# Tuning a minibinder against HisIE

The target is the bacterial histidine biosynthesis bifunctional protein HisIE.

Target sequence: MTNYKIDFSKGLVPAILQDNQTKQVLMLGYMNQEAFDKTIEDGVVCFYSRSKQRLWTKGETSGHTQRVKDIHVDCDNDTILIDVIPNGPTCHTGSPKLF

Starting binder sequence: SKEAAIEALMKLFREWLKALEKLRKRGGYTKSEAQQIFNKYERKFIQLMLQHGAIMSQEIYEFLEDVLEGFLNGEDIEKYIKEFRQVLEDFFNQ

This is the structural model for those sequences.
Amino acid sequence: MTNYKIDFSKGLVPAILQDNQTKQVLMLGYMNQEAFDKTIEDGVVCFYSRSKQRLWTKGETSGHTQRVKDIHVDCDNDTILIDVIPNGPTCHTGSPKLF
Amino acid sequence: SKEAAIEALMKLFREWLKALEKLRKRGGYTKSEAQQIFNKYERKFIQLMLQHGAIMSQEIYEFLEDVLEGFLNGEDIEKYIKEFRQVLEDFFNQ
């Protein structure tokens, strides 16, 4: 059983990306159940694209994927907050700074 | 105002396209170099939207990634100027 109780029955659920370190809100996107499940499975943020009618991984062209650090769901189960690390395992500038 | 936000974002978008065209005219650029330019402008777009009281949206960000994909595929990117204005108008008029 998952730790997340999110109601996707009424359509797409808003998902807010927040930088884990600075707490800056980076982006607002939308998920269906499949996009959320893929986000959990892959450990990087995947949205549902209404315009493309498919899953859309944040950063799939630019390489700027967002690594999931933690996920929170509000008490009404209708908004997802994702703490992310913007420089996850994919190198966005060609050289990740891991030390 | 929303009109001021749109014009500021359009100016930044044109600056980004100019940077991409400069890279293309140089010849021999890598995908990583185009991605690095995108990363610089991504941060500028997020900050500029925040300065106008708006959070970056999936629809806007996805469009920016589509422009980058078109650039990498050799497309004429000047066509995206009119399209981006429409995306911004849709966003700010909701």
């Amino acid at each position: 059983m998952t730790n997340y109780k999110i109601d996707f029955s009424k359509g797409l659920v808003p998902a807010i990306l927040q930088d884990n370190q600075t707490k800056q809100v980076l982006m607002l996107g939308y998920m269906n159940q499949e996009a959320f499940d893929k986000t959990i499975e892959d450990g990087v943020v995947c949205f549902y694209s209404r315009s493309k009618q498919r899953l859309w991984t944040k950063g799939e062209t630019s390489g700027h994927t967002q690594r999931v650090k933690d996920i929170h769901v509000d008490c009404d189960n209708d908004t997802i907050l994702i703490d992310v690390i913007p420089n996850g395992p994919t190198c966005h500038t060609g050289s990740p700074k891991l030390f | 105002s929303k009109e001021a936000a749109i014009e500021a974002l359009m100016k930044l978008f044109r600056e980004w396209l100019k940077a991409l065209e400069k890279l293309r005219k140089r010849g021999g650029y890598t995908k990583s170099e185009a991605q690095q330019i995108f990363n610089k402008y991504e941060r500028k777009f997020i900050q500029l939207m925040l300065q106008h009281g708006a959070i970056m949206s999936q629809e806007i960000y996805e469009f920016l990634e589509d422009v980058l994909e078109g650039f990498l595929n050799g497309e004429d990117i000047e066509k995206y100027i009119k399209e981006f204005r429409q995306v911004l108008e849709d966003f700010f008029n909701q």

All structures and outcomes here are computed, so every shift in binding is a prediction rather than a measurement.

## Helix 3 and the target's strands

Step 1 makes Q35V, I55F, Q58M and D66Q in the starting binder, and predicted binding is greatly reduced. M58 keeps the main-chain hydrogen bond to target L28, but has no side-chain amide to bond with the backbone of target Y30 and Y48. V35 likewise gives up the backbone of target T61 and S62. F55 loses target M27, and Q66 turns a salt bridge with target K52 into a hydrogen bond. The polar losses probably add up, and the starting design remains the incumbent.

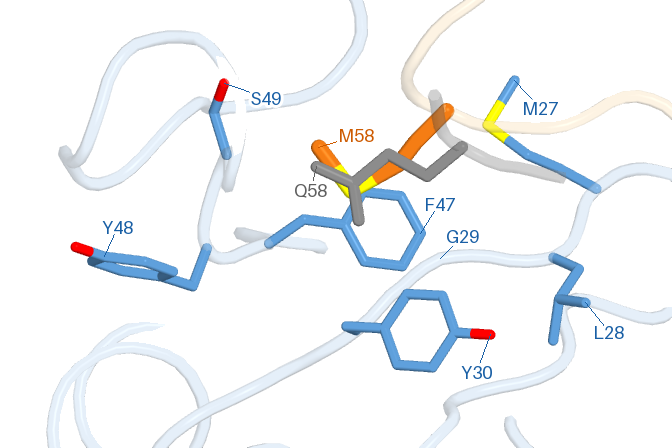
Binder change Q58M near target L28, Y30 and Y48, with the old side chain gray, the new one orange and target residues blue. In every panel, a dashed line is a polar contact in that particular model; the description keeps to bonds found in a majority of the models.

Step 2, with F38M, Q58K, E62A and E65Q, ranks far lower. No reliable complex emerges, so only the old contacts offer clues. In the incumbent, Q58 bonds to target backbone, E62 to target S49 and S51, and E65 to the target's G59–S62 loop. Disturbing them together plausibly leaves helix 3 unanchored.

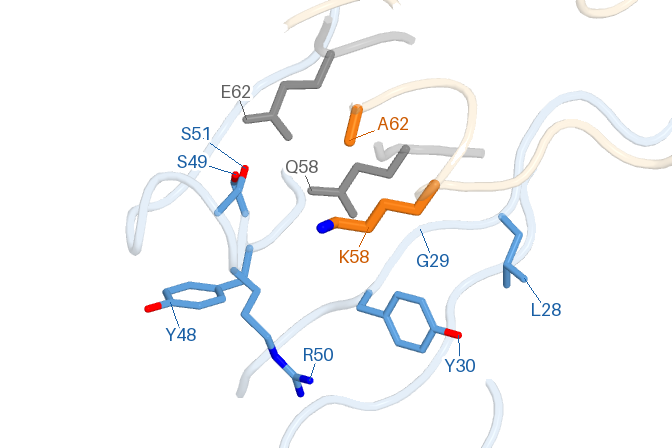
Binder changes Q58K and E62A with target Y30, Y48, S49 and S51.

With F38L, N39K, S57L and E62V, step 3 is predicted to bind worse. V62 lies against target K52 and W56, but cannot supply glutamate's salt bridge or hydrogen bonds. Binder E59 takes over the bonds to target S49 and S51, L57 meets target L28, and K39 stays on target H64. These contacts apparently fail to offset the loss of E62 and the looser fit of L38 at target S62.

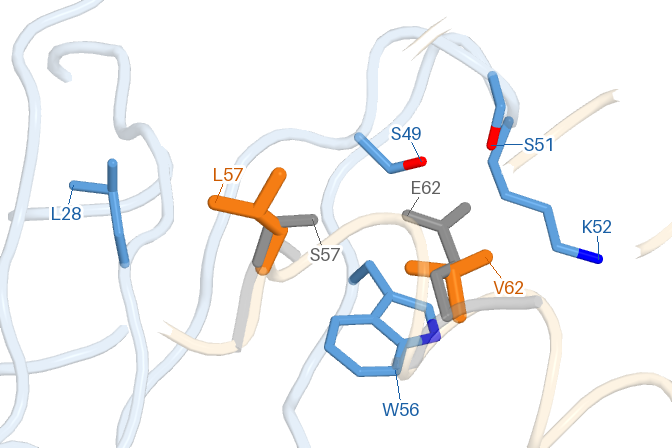
Binder changes E62V and S57L with target L28, S49, S51, K52 and W56.

## Helix 2 and the target's loops

Step 4 combines E42L, L50Y, M56E and E65Q, and predicted binding is sharply reduced. The binder cannot be placed with confidence. Leucine cannot reproduce E42's salt bridge to target K58 or its hydrogen bond to target H64, and E56 puts a charge where methionine lay against the nonpolar target M27. Either could be costly, as could neutralizing E65.

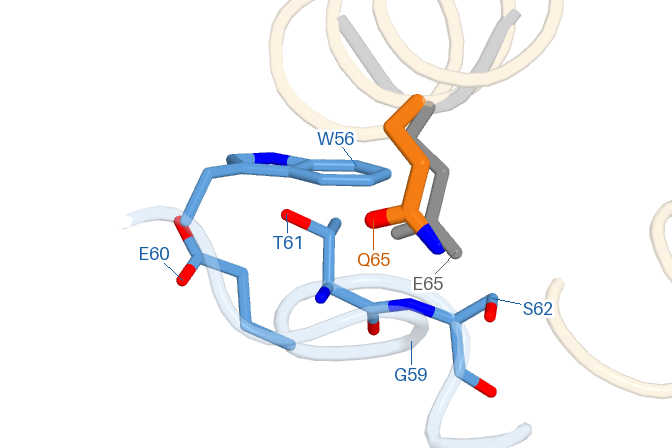
Binder change E65Q, laid onto the earlier design's pose, with target W56, G59, T61 and S62.

Step 5 brings S32K, Q47N, L50N and E65Y, and is predicted to bind better. N47 and N50 both hydrogen-bond to target Q24, a polar side chain that Q47 only grazed and L50 merely leaned on. Y65 spreads over target W56 and the G59–S62 loop, keeping bonds to the target's G59 backbone and S62 side chain while losing the other backbone bonds. Binder I46 now meets target L26, and binder E69 bonds to target T61. K32 has no lasting contact. Matching amide to amide may help, though no change is isolated. All four carry forward.

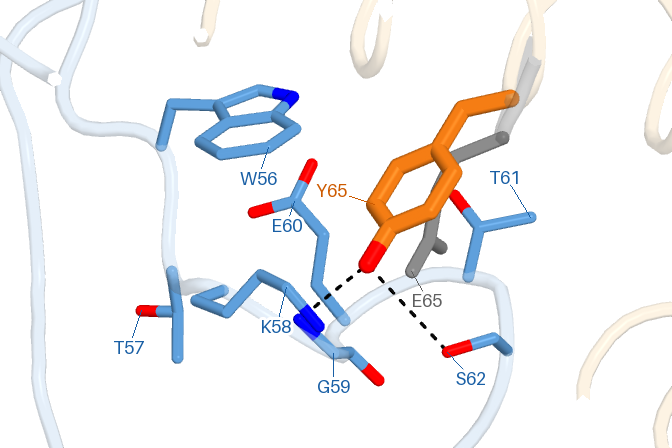
Binder change E65Y with target W56, G59, E60, T61 and S62.

## The binder's loop and its flanking helices

Predicted binding is reduced in step 6 by I55W, Y61I, D66Q and L68R. W55 reaches target I16 but leaves target M27 and L28, suggesting that a large ring fits this strand less well than isoleucine. I61 also loses target M27, Q66 drops the salt bridge to target K52, and R68 only skims target T61.

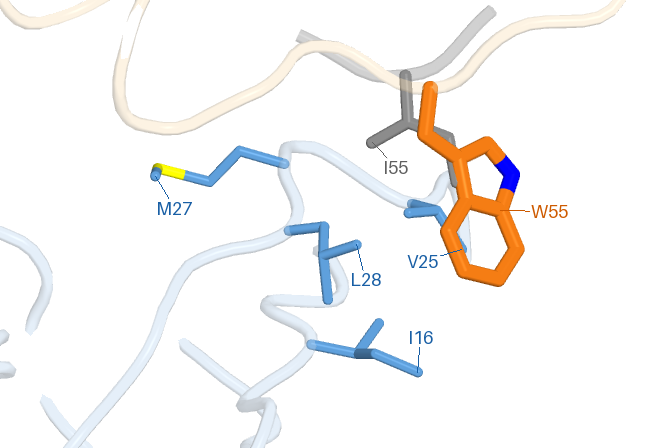
Binder change I55W with target I16, V25, M27 and L28.

K31H, I46F, S57D and E62G make up step 7, which ranks far below the incumbent. Lacking a side chain, G62 forfeits the bonds to target S49 and S51, and it may also loosen helix 3. F46 scarcely reaches target L26, while H31 and D57 make little contact. The binder shifts, and its Q35 and F38 come away from target S62. Binder E59 again picks up target S49 without rescuing the design.

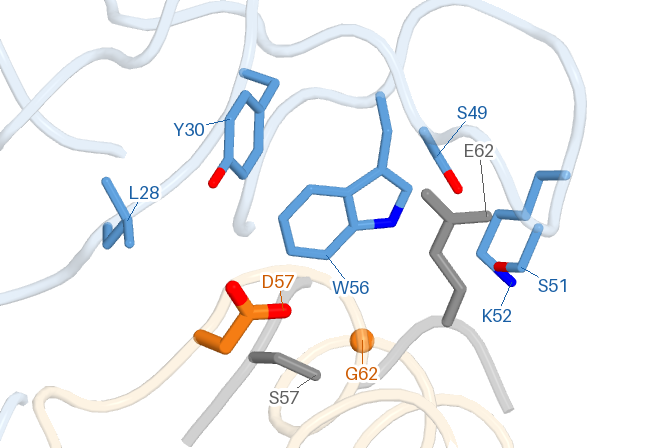
Binder changes E62G and S57D with target L28, Y30, S49, S51 and W56.

Step 8 tries E42I, I46Y, N50D and E62L, and is predicted to bind much worse. Its placement is too uncertain to show new contacts. A likely cause is that hydrocarbon side chains replace the glutamates serving target K58 and H64 on one side and target S49 and S51 on the other.

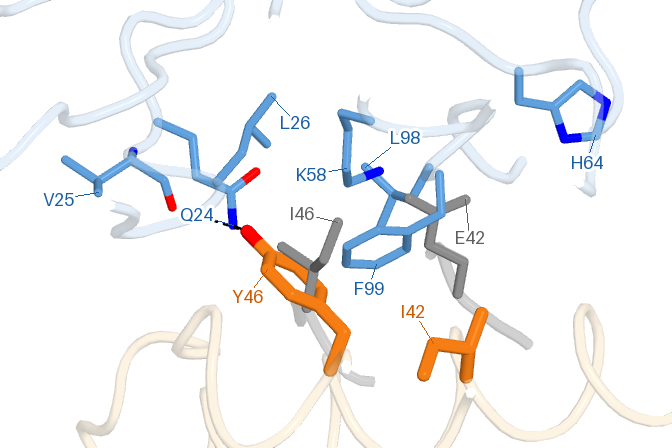
Binder changes I46Y and E42I with target Q24, L26, K58 and H64.

After M56L, Y61L, E62D and L68F, step 9 ranks far lower. D62 still bonds to target S49 and S51, but the shorter acid no longer rests on target K52 and W56. L56 keeps the backbone pairing with target L28 while losing target M27. L61 and F68 retain their predecessors' partners. Thinner packing may contribute, but the contacts do not fully explain so large a drop.

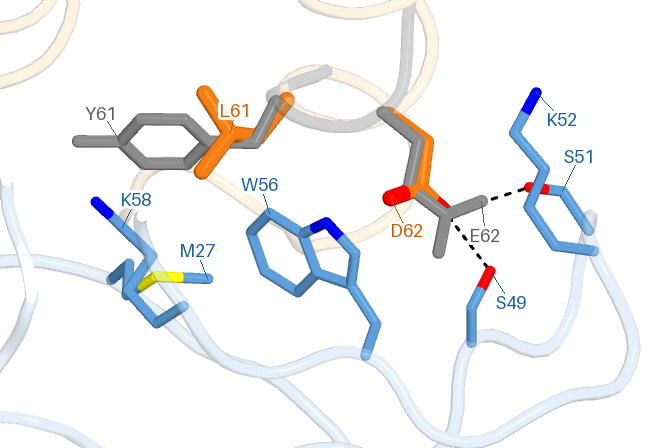
Binder changes E62D and Y61L with target M27, S49, S51, K52 and W56.

## The surface from target K52 to S62

Step 10 introduces E59P, E62D, D66Y and L68K, and predicted binding is heavily reduced. No dependable binding arrangement is found. Tyrosine cannot form D66's salt bridge with target K52, the acid at binder position 62 is shortened again, and lysine replaces the leucine beside target T61. Losing negative charge near the target's R50 and K52 is a plausible part of the cost.

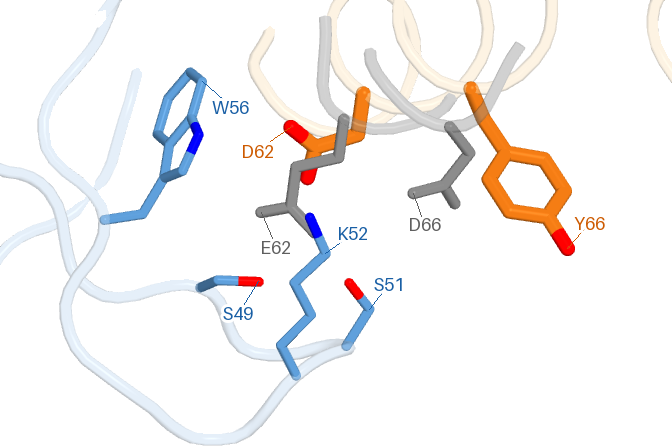
Binder changes E62D and D66Y with target S49, S51, K52 and W56.

Carrying N39K, E59L, Y65W and L68M, step 11 is predicted to bind far worse. W65 still touches target W56 and T61, but tyrosine's hydrogen bonds to target G59 and S62 are gone, so an aromatic ring alone seems insufficient. K39, L59 and M68 find no steady partners. The binder moves, separating its E42 from target K58 and its I46 from target L26.

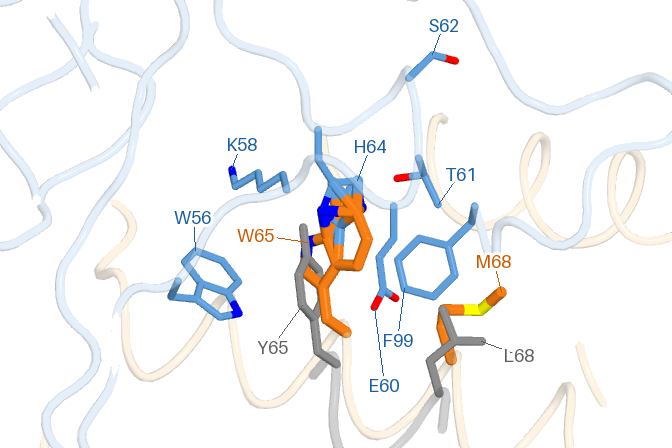
Binder changes Y65W and L68M with target W56, T61, S62 and H64.

Step 12 makes F38H, R43Q, Y61A and Y65E, and predicted binding is improved. The restored E65 bonds to the backbone of target G59, T61 and S62, and adds a salt bridge to target K58 that it lacked at the start. A61 gives up target W56 but still touches target M27 and K58, and its small size may leave room for that bridge. Q43 gains a hydrogen bond to target Q24, H38 stays against target S62, and binder K32 and Q36 reach target P89. The credit is shared, and this design becomes the incumbent.

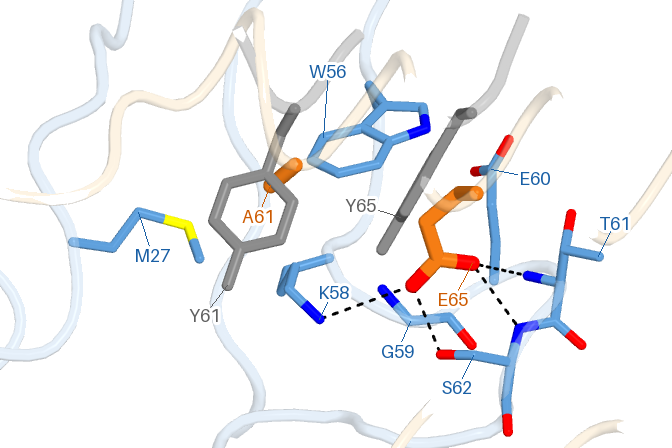
Binder changes Y65E and Y61A with target M27, W56, K58, G59, T61 and S62.

## The rim near target P89 and the face of helix 3

Predicted binding is essentially unchanged in step 13, with K25A, K32Q, Q36A and E59D. A36 sits against target P89, T90 and C91, whereas Q32 only brushes target P89 and D59 loses a salt bridge that E59 now makes with target R50. Binder position 25 stays out of contact. Gains and losses either cancel or matter little, and the incumbent is kept.

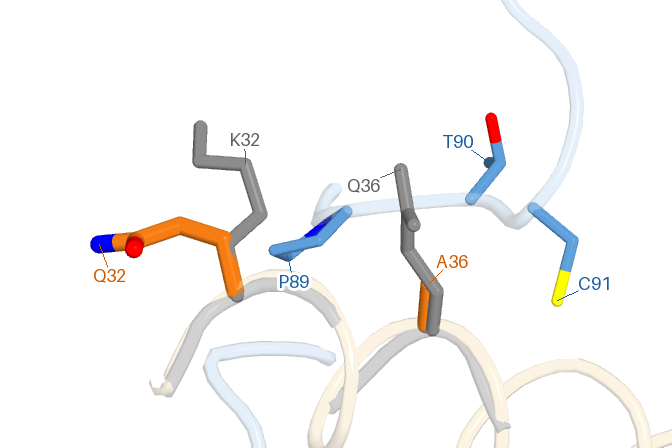
Binder changes Q36A and K32Q with target P89, T90 and C91.

Step 14, made of E62K, L68F, E69D and L72F, ranks lower. K62 stays on target W56, but loses the bonds to target S49 and S51 and brings a positive charge close to target R54. The bridge from binder D66 to target K52 also breaks. F68 keeps leucine's partners, D69 touches target T61 and F72 makes no stable contact, leaving the charge reversal as the likeliest cause.

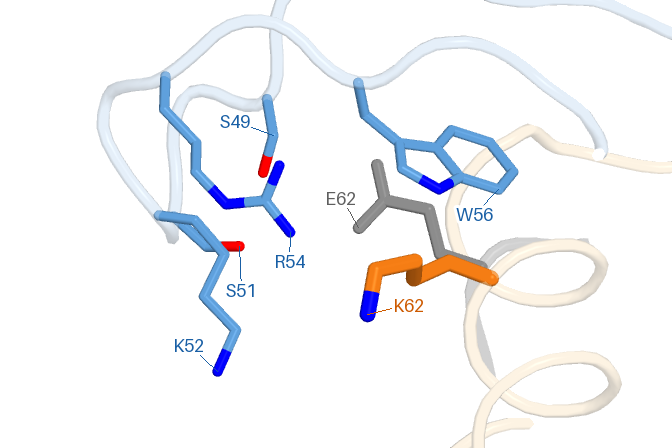
Binder change E62K with target S49, S51, K52, R54 and W56.

With Q36A, Q43R, E69K and L72F, step 15 ranks about level with the incumbent, which stays. A36 again nestles against target P89 to C91, and R43 bonds to target Q24 as glutamine did. F72 gains contact with target T61, which K69 hardly reaches. These peripheral positions appear to tolerate quite different side chains.

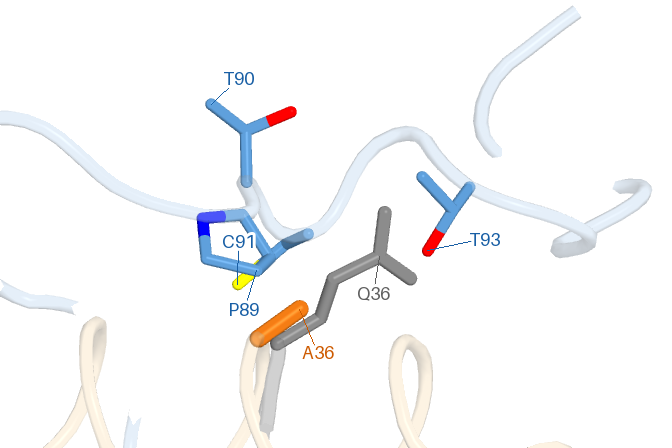
Binder change Q36A with target P89, T90, C91 and T93.

Step 16 applies Q35L, E59A, E62Y and D66E, and is predicted to bind worse. Y62 lies along target K52 and W56 and bonds to target R54, but abandons target S49 and S51. L35 cannot bond to the backbone of target T61 and S62, and A59 loses the bridge to target R50. E66 preserves its salt bridge, so the other changes look more responsible.

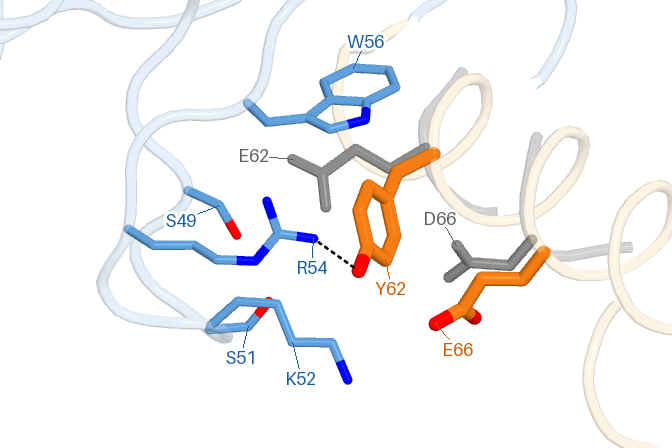
Binder changes E62Y and D66E with target S49, S51, K52, R54 and W56.

## The target's exposed backbone

In step 17, Q35E, M56F, S57G and E65Q leave predicted binding reduced. F56 and G57 keep much the same contacts as before. E35 loses glutamine's bonds to target backbone, while Q65 trades glutamate's loop network and bridge to target K58 for a hydrogen bond to target T61. Both swaps preserve shape, suggesting that binder position 35 needs a hydrogen-bond donor and that an amide cannot stand in for the acid at 65.

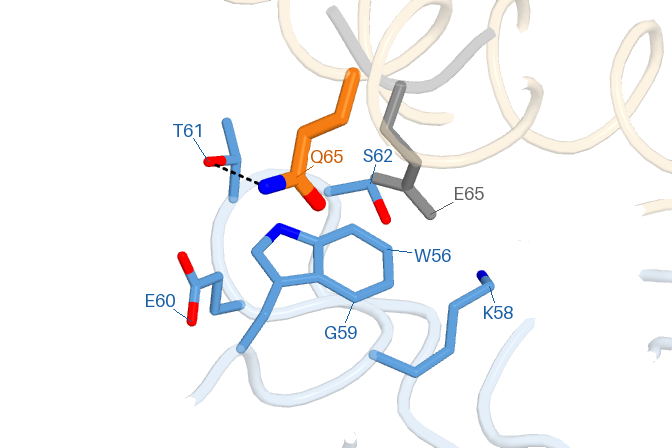
Binder change E65Q with target W56, K58, G59, T61 and S62.

Step 18 tests Q35F, Q58M, A61L and E65H, and ranks far lower. F35 and H65 touch the target's loop around T61 without hydrogen-bonding to it, and the bridge from binder position 65 to target K58 is lost. M58 again forfeits the backbone of target Y30 and Y48, while L61 reaches nothing that alanine did not. Added bulk seems a poor substitute for well-placed polar groups.

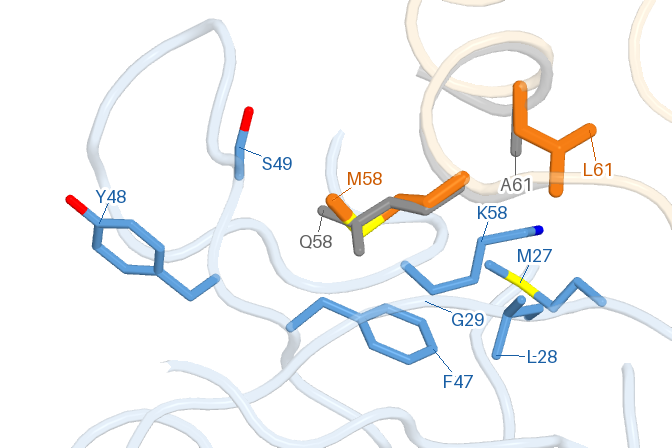
Binder changes Q58M and A61L with target M27, L28, F47, Y48 and K58.

## The whole interface

The best design is the incumbent from step 12, which is predicted to bind far better than the start and has a confidently modelled interface. It carries S32K, F38H, R43Q, Q47N, L50N and Y61A, with position 65 back at glutamate.

Final binder sequence: SKEAAIEALMKLFREWLKALEKLRKRGGYTKKEAQQIHNKYEQKFINLMNQHGAIMSQEIAEFLEDVLEGFLNGEDIEKYIKEFRQVLEDFFNQ

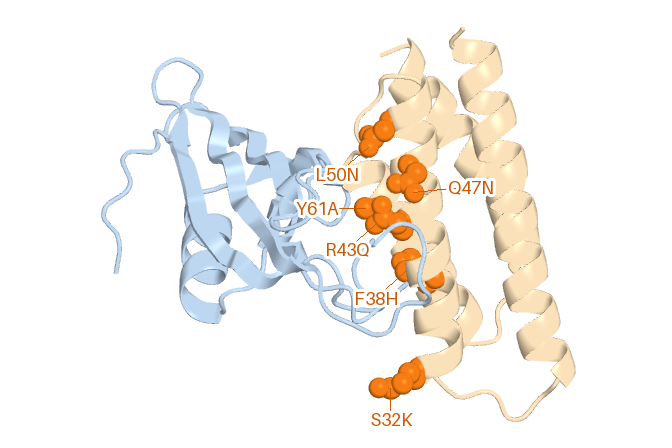
The final complex, with the target pale blue, the binder pale orange and side chains that differ from the start as orange spheres.

The predictions favor a binder that satisfies this target's exposed backbone and basic side chains, although every change comes in a group and each preference is an inference. Glutamine suits binder position 58, bonding to target Y30 and Y48, and position 35, bonding to target T61 and S62. Glutamate suits 62, where it reaches target S49, S51 and W56. Every design that replaces one of these ranks lower. Position 65 favors a side chain that bonds to target G59 and S62, as glutamate and tyrosine do and glutamine, histidine and tryptophan do not.

Around this core, the predictions favor acids at binder positions 42 and 66 for target K58 and K52, and amides at 47 and 50 for target Q24. Hydrophobic I46, I55 and M56 cover the target's V25–M27 stretch, and the backbone of binder M56 and Q58 pairs with target L28. Alanine suffices at binder position 61, while 36, 43, 69 and 72 allow some freedom. The changes to avoid are nonpolar replacements for the hydrogen-bonding anchors, positive charge at 62, and bulky rings at 46 or 55.